# Designing a minibinder against a SnoaL-like protein

The target is a SnoaL-like protein from Bacteroidota.

Target sequence: MNQSAYKISSEREIENLIARYTHLLDKGDLAGVGALFAHGRIGSLGAYTDGADIESMLRSNLQIYSNGTPQTAHVTTNTTIHINEDDSSATAKSYLIIYQQDTERSFPLQAIMTGTYDDIFVRIDGKWQFKERSLSMGFAGDLSHHANPDGPSAKILNDNG

Starting binder sequence: MERIKEISLERFAEHVGSDSPSAISSQFEQVEMYLLMIRGALSATVELDEEKGIVRITYETAD

Predicted complex (target, then binder):
Amino acid sequence: MNQSAYKISSEREIENLIARYTHLLDKGDLAGVGALFAHGRIGSLGAYTDGADIESMLRSNLQIYSNGTPQTAHVTTNTTIHINEDDSSATAKSYLIIYQQDTERSFPLQAIMTGTYDDIFVRIDGKWQFKERSLSMGFAGDLSHHANPDGPSAKILNDNG
Amino acid sequence: MERIKEISLERFAEHVGSDSPSAISSQFEQVEMYLLMIRGALSATVELDEEKGIVRITYETAD
């Protein structure tokens, strides 16, 4: 049976977008993450990065290890989806848990953060796409192996002038 | 304890690697999150003082 001929629901397409974000991010395909938001933005607390800047923002602020990945597993679950009456816009809310391991530095597999995503989707040319992803931070564990220690935030905070 | 750091917008943009308004405003949030999540700050606010051309980073630490 040809799986590409199987038509899936709008809810399943949106679930696949949500999953694809985590697959791309965890394999270090930051350009792919940016492409998911070609018509959208990602952020929190009303501060957003537009699609054109997402790859560079992620690359500068995240620790990317020598294998090209952040050594994380982003797990998204408890997802609710609402398709609006126009069948061309939708919202979703999901839980997020980030796990990380760094055995070279004695950082065992552990959850480093929880949070929630509030997502807005639009349908463009028959295809669902991210319009907006908003992260609300929850519980924090040890994020020191995930944030880039030589990134812009650290450099700004250490600047003497 | 309240801590205040000020940096010119020009130097802030140098660290970001861009002076686009979107990139600058996004980095405000990244600094706030870094302070809260990495440095253990109890609160963090990053603001632009347009008249002085500075970015003011205000945060509270436990000690």
């Amino acid at each position: 049976m040809n799986q590409s001929a199987y038509k899936i629901s709008s809810e399943r397409e949106i679930e696949n977008l949500i999953a694809r974000y985590t697959h791309l991010l965890d394999k270090g395909d930051l350009a792919g993450v940016g492409a998911l938001f070609a018509h959208g933005r990602i952020g929190s607390l009303g501060a957003y990065t537009d699609g054109a800047d997402i790859e560079s923002m992620l690359r500068s602020n995240l620790q990317i290890y020598s294998n090209g990945t952040p050594q994380t597993a982003h797990v998204t679950t408890n997802t609710t989806i609402h398709i609006n009456e126009d069948d061309s816009s939708a919202t979703a809310k999901s839980y997020l848990i980030i796990y990380q391991q760094d055995t070279e530095r004695s950082f065992p597999l552990q959850a480093i953060m929880t949070g929630t995503y509030d997502d807005i989707f639009v349908r463009i040319d028959g295809k669902w796409q991210f319009k907006e992803r908003s992260l609300s931070m929850g519980f924090a564990g040890d994020l020191s192996h995930h944030a880039n220690p030589d990134g812009p935030s650290a450099k700004i905070l250490n600047d003497n002038g | 304890m309240e801590r205040i750091k000020e940096i010119s917008l020009e130097r802030f943009a140098e660290h970001v690697g861009s002076d686009s308004p979107s990139a600058i405003s996004s980095q405000f949030e990244q600094v706030e999150m870094y302070l809260l999540m990495i440095r253990g700050a109890l609160s963090a606010t990053v603001e632009l003082d347009e008249e002085k051309g500075i970015v003011r980073i205000t945060y509270e630490t436990a000690d």

All structures and binding outcomes here are computed predictions, untested by experiment.

## 1. H15R and Q27L

Problem: Is the H15R/Q27L mutant a stronger binder than the starting design, our first incumbent?

Solution: No, it is predicted to be far weaker. In the incumbent, binder His15 lies against target Lys155 and Ile156 and hydrogen-bonds to Asp159, while binder Gln27 hydrogen-bonds to target Asn61 and Ser153. Leucine's side chain cannot form such bonds, but the mutant has no reliable pose to show what happens. Both mutations are dropped.

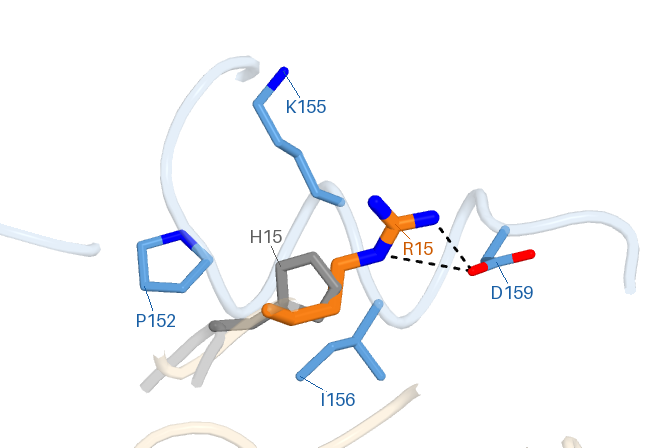
H15R near target Lys155, Ile156 and Asp159, with the old side chain gray, the new one orange and target residues blue. The close-ups each come from a single predicted structure, whose polar contacts are dashed; some don't hold up in repeat predictions, and the text doesn't count them.

## 2. H15Y and M33L

Problem: Do H15Y and M33L confer improved recognition of the target?

Solution: No, predicted recognition is about the same. Binder Tyr15 keeps histidine's contacts and, along with binder Lys5, gains packing against target Asp159. Binder Leu33 meets target Met137 just as methionine does. The pair seems tolerated, but the incumbent stays.

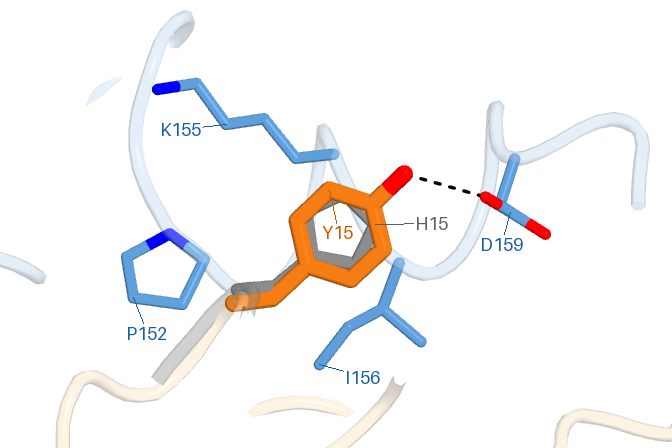
H15Y beside target Lys155, Ile156 and Asp159.

## 3. F12V and L35P

Problem: Do F12V and L35P disrupt association with the target?

Solution: Yes, predicted association suffers severely, and the mutant cannot be placed with confidence. The incumbent, which stays, sets Phe12 against target Ile156 and Leu35 against target Leu157. Valine shortens the first side chain and proline may distort the binder's second helix, so either could be responsible.

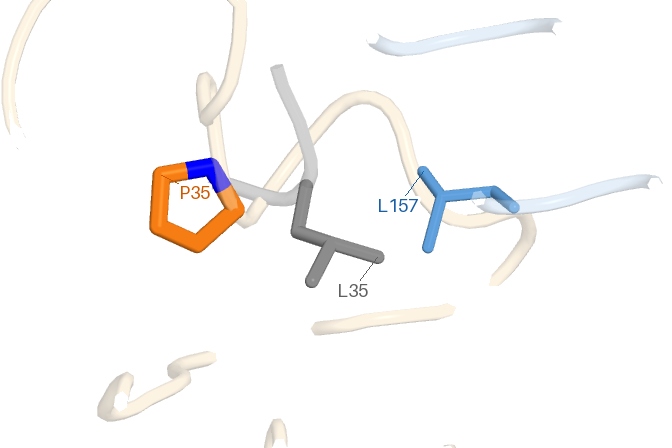
L35P near target Leu157, with the mutant laid onto the incumbent's pose.

## 4. H15K and V31I

Problem: Do H15K and V31I improve or worsen binding?

Solution: They worsen predicted binding and are discarded. Binder Lys15 reaches target Asp159 but, despite its complementary charge, lacks histidine's hydrogen bond. Binder Ile31 adds contact with target Ile156, yet the backbone hydrogen bonds from binder positions 30 and 31 to target Ser153 disappear. The extra bulk may hinder a close approach of the helices.

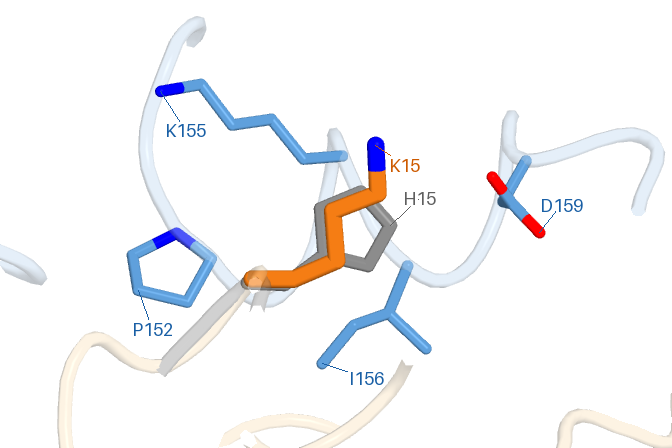
H15K with target Lys155, Ile156 and Asp159.

## 5. S26H and L35W

Problem: Is the S26H/L35W mutant a stronger binder?

Solution: No, it is modelled as much weaker. Binder His26 keeps serine's hydrogen bond to target Thr49 and also reaches Met57. Binder Trp35 still touches target Leu157, but binder Val31 and Ile57 no longer do, and binder Arg39 loses its hydrogen bond to target Asn158. The large indole may be displacing its neighbours. The incumbent stays.

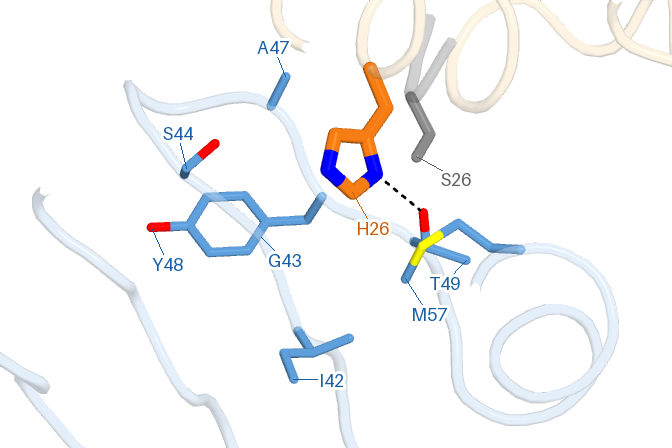
S26H among target Ala47, Tyr48, Thr49 and Met57.

## 6. S26V and E29N

Problem: Do S26V and E29N improve recognition of the target?

Solution: Yes, predicted recognition improves, making this mutant the incumbent. Binder Val26 trades the hydrogen bond to target Thr49 for packing against Ala47 and Tyr48. Binder Asn29 keeps only the backbone hydrogen bond to target Ser44, and its packing shifts from Ser44 and Ala47 to Leu45. Compact side chains may fit this target strand and loop well, though neither mutation can be credited alone.

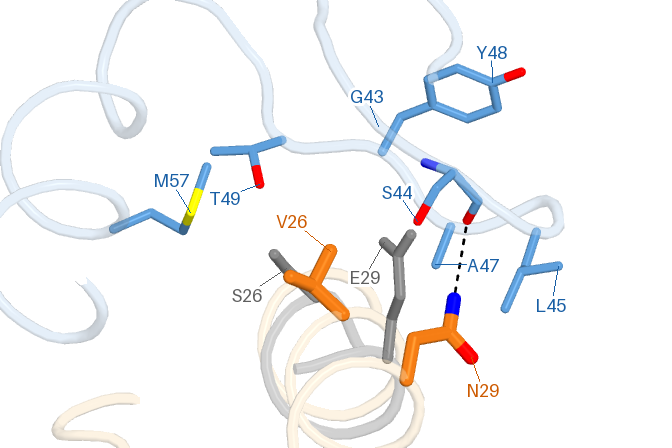
S26V and E29N near target Ser44, Leu45, Ala47, Tyr48 and Thr49.

## 7. H15Q and N29I

Problem: Do H15Q and N29I disrupt association?

Solution: Yes, computed association is far poorer, with no dependable pose, so the incumbent stays. An isoleucine side chain cannot reproduce binder Asn29's hydrogen bond to the target's Ser44 backbone. Glutamine lacks the ring that binder His15 rests against target Lys155 and Ile156. Either loss might matter.

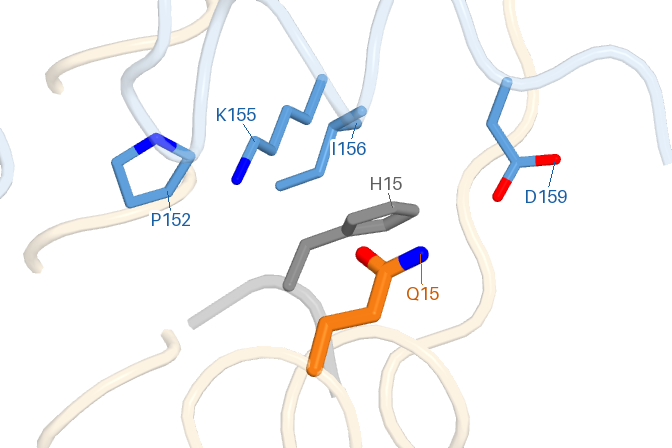
H15Q near target Lys155, Ile156 and Asp159, with the mutant overlaid on the incumbent's pose.

## 8. H15Y and I38V

Problem: Is binding better or worse with H15Y and I38V?

Solution: It is predicted to be better, and both mutations enter the incumbent. Binder Tyr15 keeps the hydrogen bond to target Asp159 and gains packing there, as do binder Lys5 and Arg11. Binder Val38 retains target Leu143 and Ser144 but gives up Ala147. Since H15Y brings no gain in mutant 2, the benefit may depend on I38V or on the combination of changes.

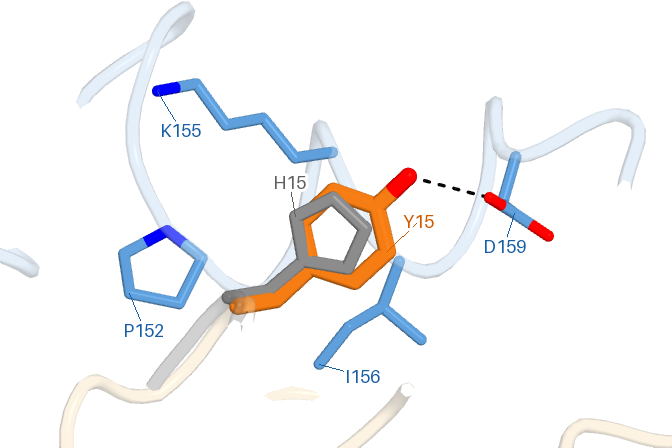
H15Y with target Pro152, Lys155, Ile156 and Asp159.

## 9. V16L and M37I

Problem: Does the V16L/M37I mutant bind more strongly?

Solution: No, it is expected to bind far more weakly and is discarded. Binder position 16 only grazes target Pro152 with either residue. Binder Ile37 keeps target Met137 and Leu143 but loses Ala140. Hydrogen bonds from binder Gln27 to target Asn61 and from binder Val31 to target Ser153 also vanish, suggesting that the second helix shifts.

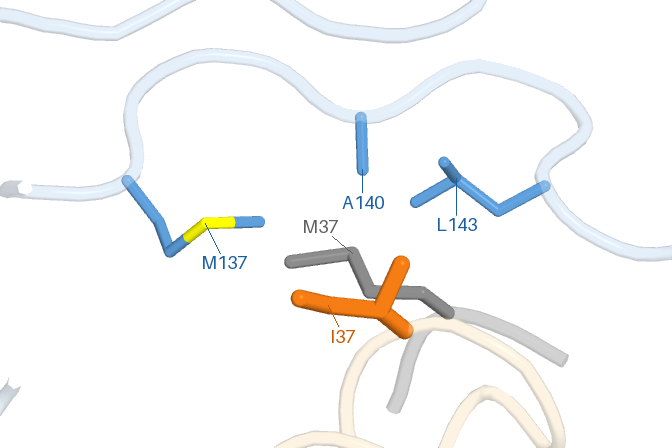
M37I beside target Met137, Ala140 and Leu143.

## 10. S25Y

Problem: Does S25Y confer improved recognition?

Solution: No, modelled recognition is essentially unaffected. Serine and tyrosine both merely brush target Ala47, so the ring seems to find little to engage. A backbone hydrogen bond appears between binder Met37 and target Leu143 without evident benefit. The incumbent keeps Ser25.

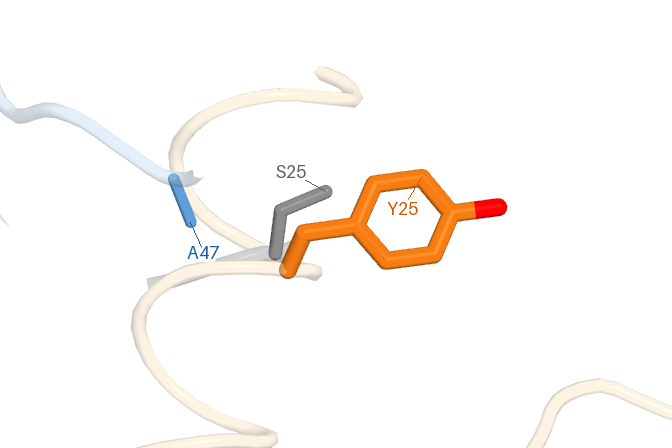
S25Y near target Ala47.

## 11. Y15H and N29H

Problem: Do Y15H and N29H disrupt association?

Solution: Yes, predicted association weakens. Binder His15 still hydrogen-bonds to target Asp159, but packing on that aspartate from binder positions 5, 11 and 15 is lost. Binder His29 stays against target Leu45 without asparagine's bond to the Ser44 backbone. Both losses plausibly contribute, and the incumbent stands.

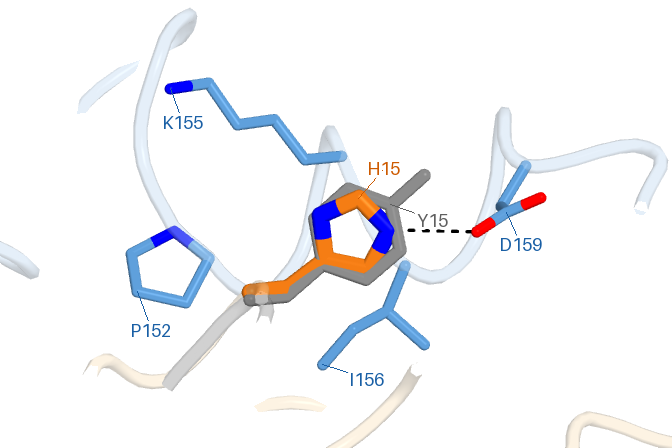
Y15H beside target Lys155, Ile156 and Asp159.

## 12. V31T and I57W

Problem: Do V31T and I57W improve or worsen binding?

Solution: They greatly worsen predicted binding, although binder Thr31 adds a hydrogen bond to target Ser153. Binder Trp57 meets target Ile156 instead of Leu157, binder Lys5 stops packing against target Asp159, and binder Gln27 loses its bond to target Asn61. The new bond apparently cannot offset a disturbed fit. Neither mutation is kept.

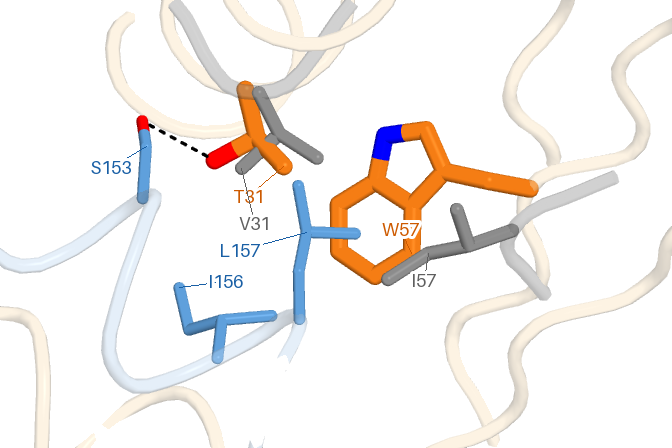
V31T and I57W with target Ser153, Ile156 and Leu157.

## 13. V16A and S25T

Problem: Is the V16A/S25T mutant a stronger binder?

Solution: No, it is computed to be far weaker, leaving the incumbent in place. Binder Ala16, like valine, scarcely reaches target Pro152, while binder Thr25 gains packing against target Ala47. These local contacts do not explain the drop. Binder Gln27 again loses its bond to target Asn61, which hints at an indirect effect.

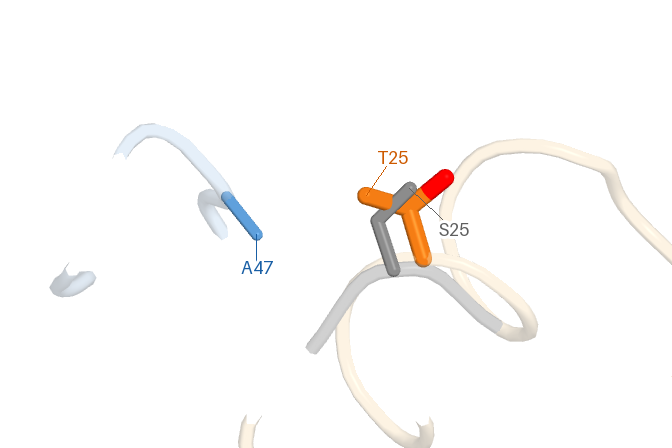
S25T next to target Ala47.

## 14. M37H

Problem: Does M37H improve recognition of the target?

Solution: Yes, predicted recognition improves, and this single mutant becomes the incumbent. Binder His37 preserves methionine's contacts with target Met137, Ala140 and Leu143 and adds a backbone-to-backbone hydrogen bond with Leu143. That bond also appears in mutant 10 without a gain, so the ring's own fit against this loop may matter too.

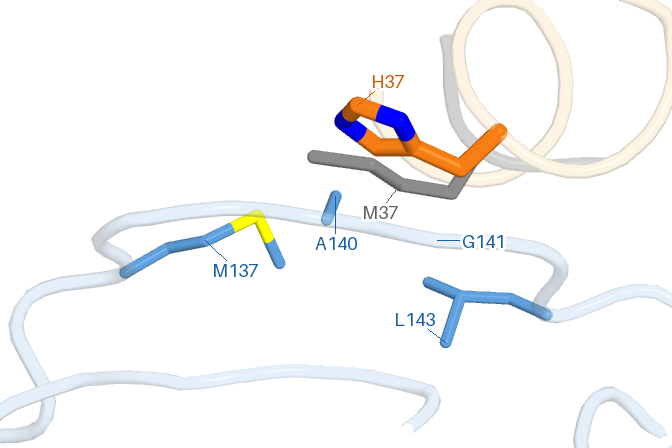
M37H among target Met137, Ala140, Gly141 and Leu143.

## 15. V31M and L35R

Problem: Do V31M and L35R disrupt association?

Solution: Yes, modelled association is badly disrupted, and no convincing pose emerges. The incumbent's Val31 and Leu35 both rest against target Leu157, with Val31 also close against target Ser153. Methionine may crowd this spot, while arginine brings charge to a nonpolar patch. Both are dropped.

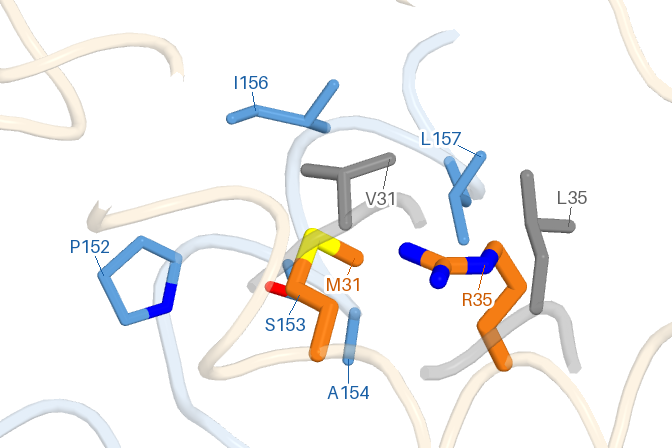
V31M and L35R near target Ser153, Ile156 and Leu157, with the mutant laid onto the incumbent's pose.

## 16. M33I

Problem: Does M33I improve or worsen binding?

Solution: Neither; the prediction looks neutral. Binder Ile33 contacts target Met137, as do methionine and the leucine of mutant 2. This position appears to accept several nonpolar shapes of similar size. The incumbent keeps Met33.

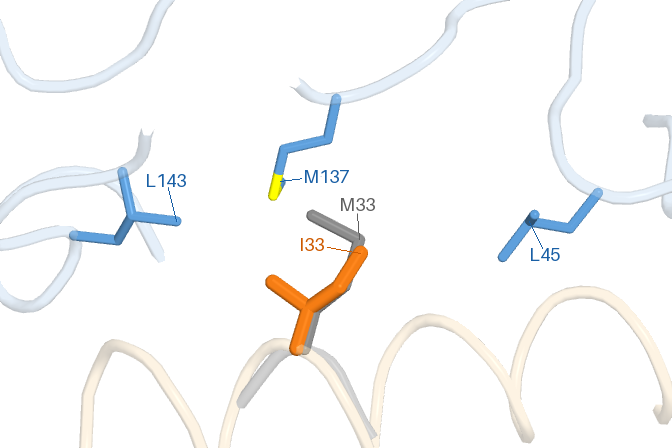
M33I with target Leu45, Met137 and Leu143.

## 17. N29F and V38N

Problem: Is the N29F/V38N mutant a stronger binder?

Solution: No, predicted binding is much weaker. Binder Phe29 lies against target Ser44 and Leu45 but forfeits asparagine's hydrogen bond. Binder Asn38 only skims target Leu143 and Ser144, where valine packs, and binder His37 loses its backbone bond to that leucine. Swapping polar and nonpolar character may loosen both sites. The incumbent stays.

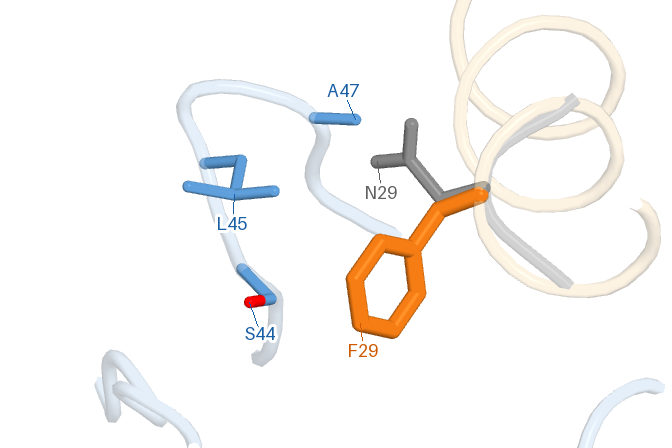
N29F beside target Ser44, Leu45 and Ala47.

## 18. S22L and H37L

Problem: Do S22L and H37L confer improved recognition?

Solution: No, computed recognition worsens sharply, and neither is kept. Binder Ser22 grazes target Tyr48, whereas Leu22 finds no lasting contact. Binder Leu37 loses target Ala140 and the backbone bond to Leu143. Binder Val26 also leaves target Ala47 and Tyr48, and binder Gln27 loses its bond to target Asn61, suggesting that the whole helix sits differently.

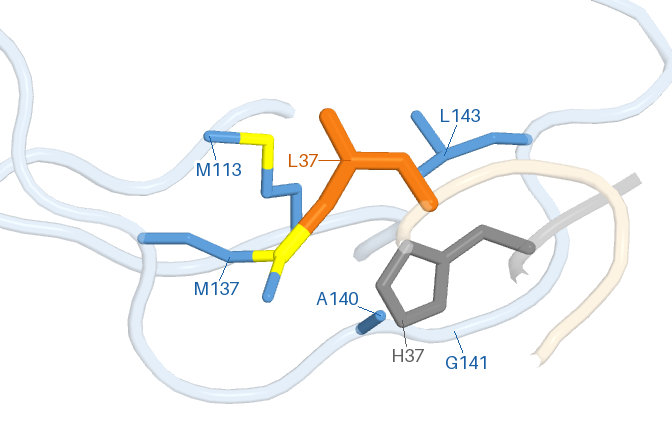
H37L among target Met137, Ala140 and Leu143.

## 19. F12Y

Problem: Does F12Y disrupt association?

Solution: No, predicted association is about the same. Binder Tyr12 rests against target Ile156 as phenylalanine does, and its hydroxyl gains no partner on the target. The shared ring probably supplies the contact. The incumbent keeps Phe12.

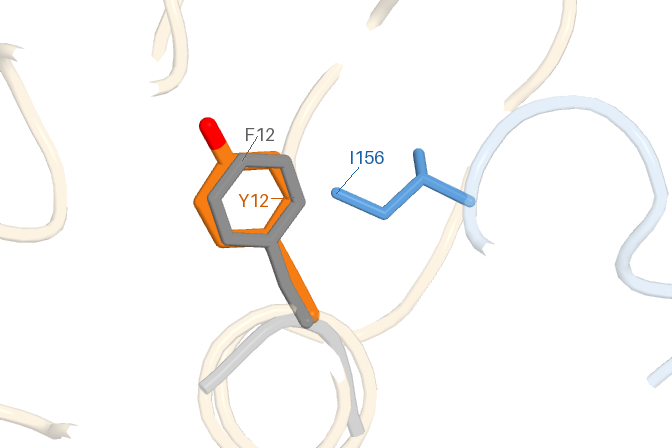
F12Y next to target Ile156.

## The final design

The best design is mutant 14, which carries H15Y, S26V, E29N, M37H and I38V. It has a confidently modelled interface and is predicted to bind far better than the start.

Final binder sequence: MERIKEISLERFAEYVGSDSPSAISVQFNQVEMYLLHVRGALSATVELDEEKGIVRITYETAD

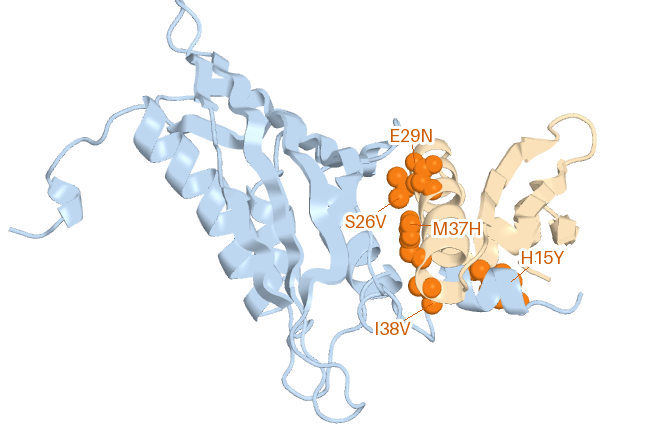
The whole final complex, with the target pale blue, the binder pale orange and side chains that differ from the start as orange spheres.

## What this target wants from a binder

The predictions favor nonpolar packing around the target's C-terminal helix. Binder Val31, Tyr34, Leu35 and Ile57 gather around target Leu157, while phenylalanine or tyrosine at binder position 12 covers target Ile156. Polar contacts border this patch: binder Lys5, Arg11 and Tyr15 engage target Asp159, and binder Arg39 bonds to target Asn158. At position 15, a ring that can hydrogen-bond appears preferable.

Along the binder's second helix, they favor a small nonpolar Val26 against target Ala47 and Tyr48, and amides at 27 and 29 that bond to target Asn61, Ser153 and the Ser44 backbone. Binder position 33 takes a medium nonpolar side chain against target Met137, while binder His37 and Val38 fit the loop around target Leu143. Only M37H shows a predicted benefit in isolation.

The predictions disfavor mutants with bulk, charge or proline introduced around target Leu157, those that remove binder position 29's hydrogen bond, and those with leucine or isoleucine at binder position 37. Loss of the bond from binder Gln27 to target Asn61 repeatedly accompanies large predicted drops. These warnings all come from double mutants, so the blame for any one mutation remains an inference.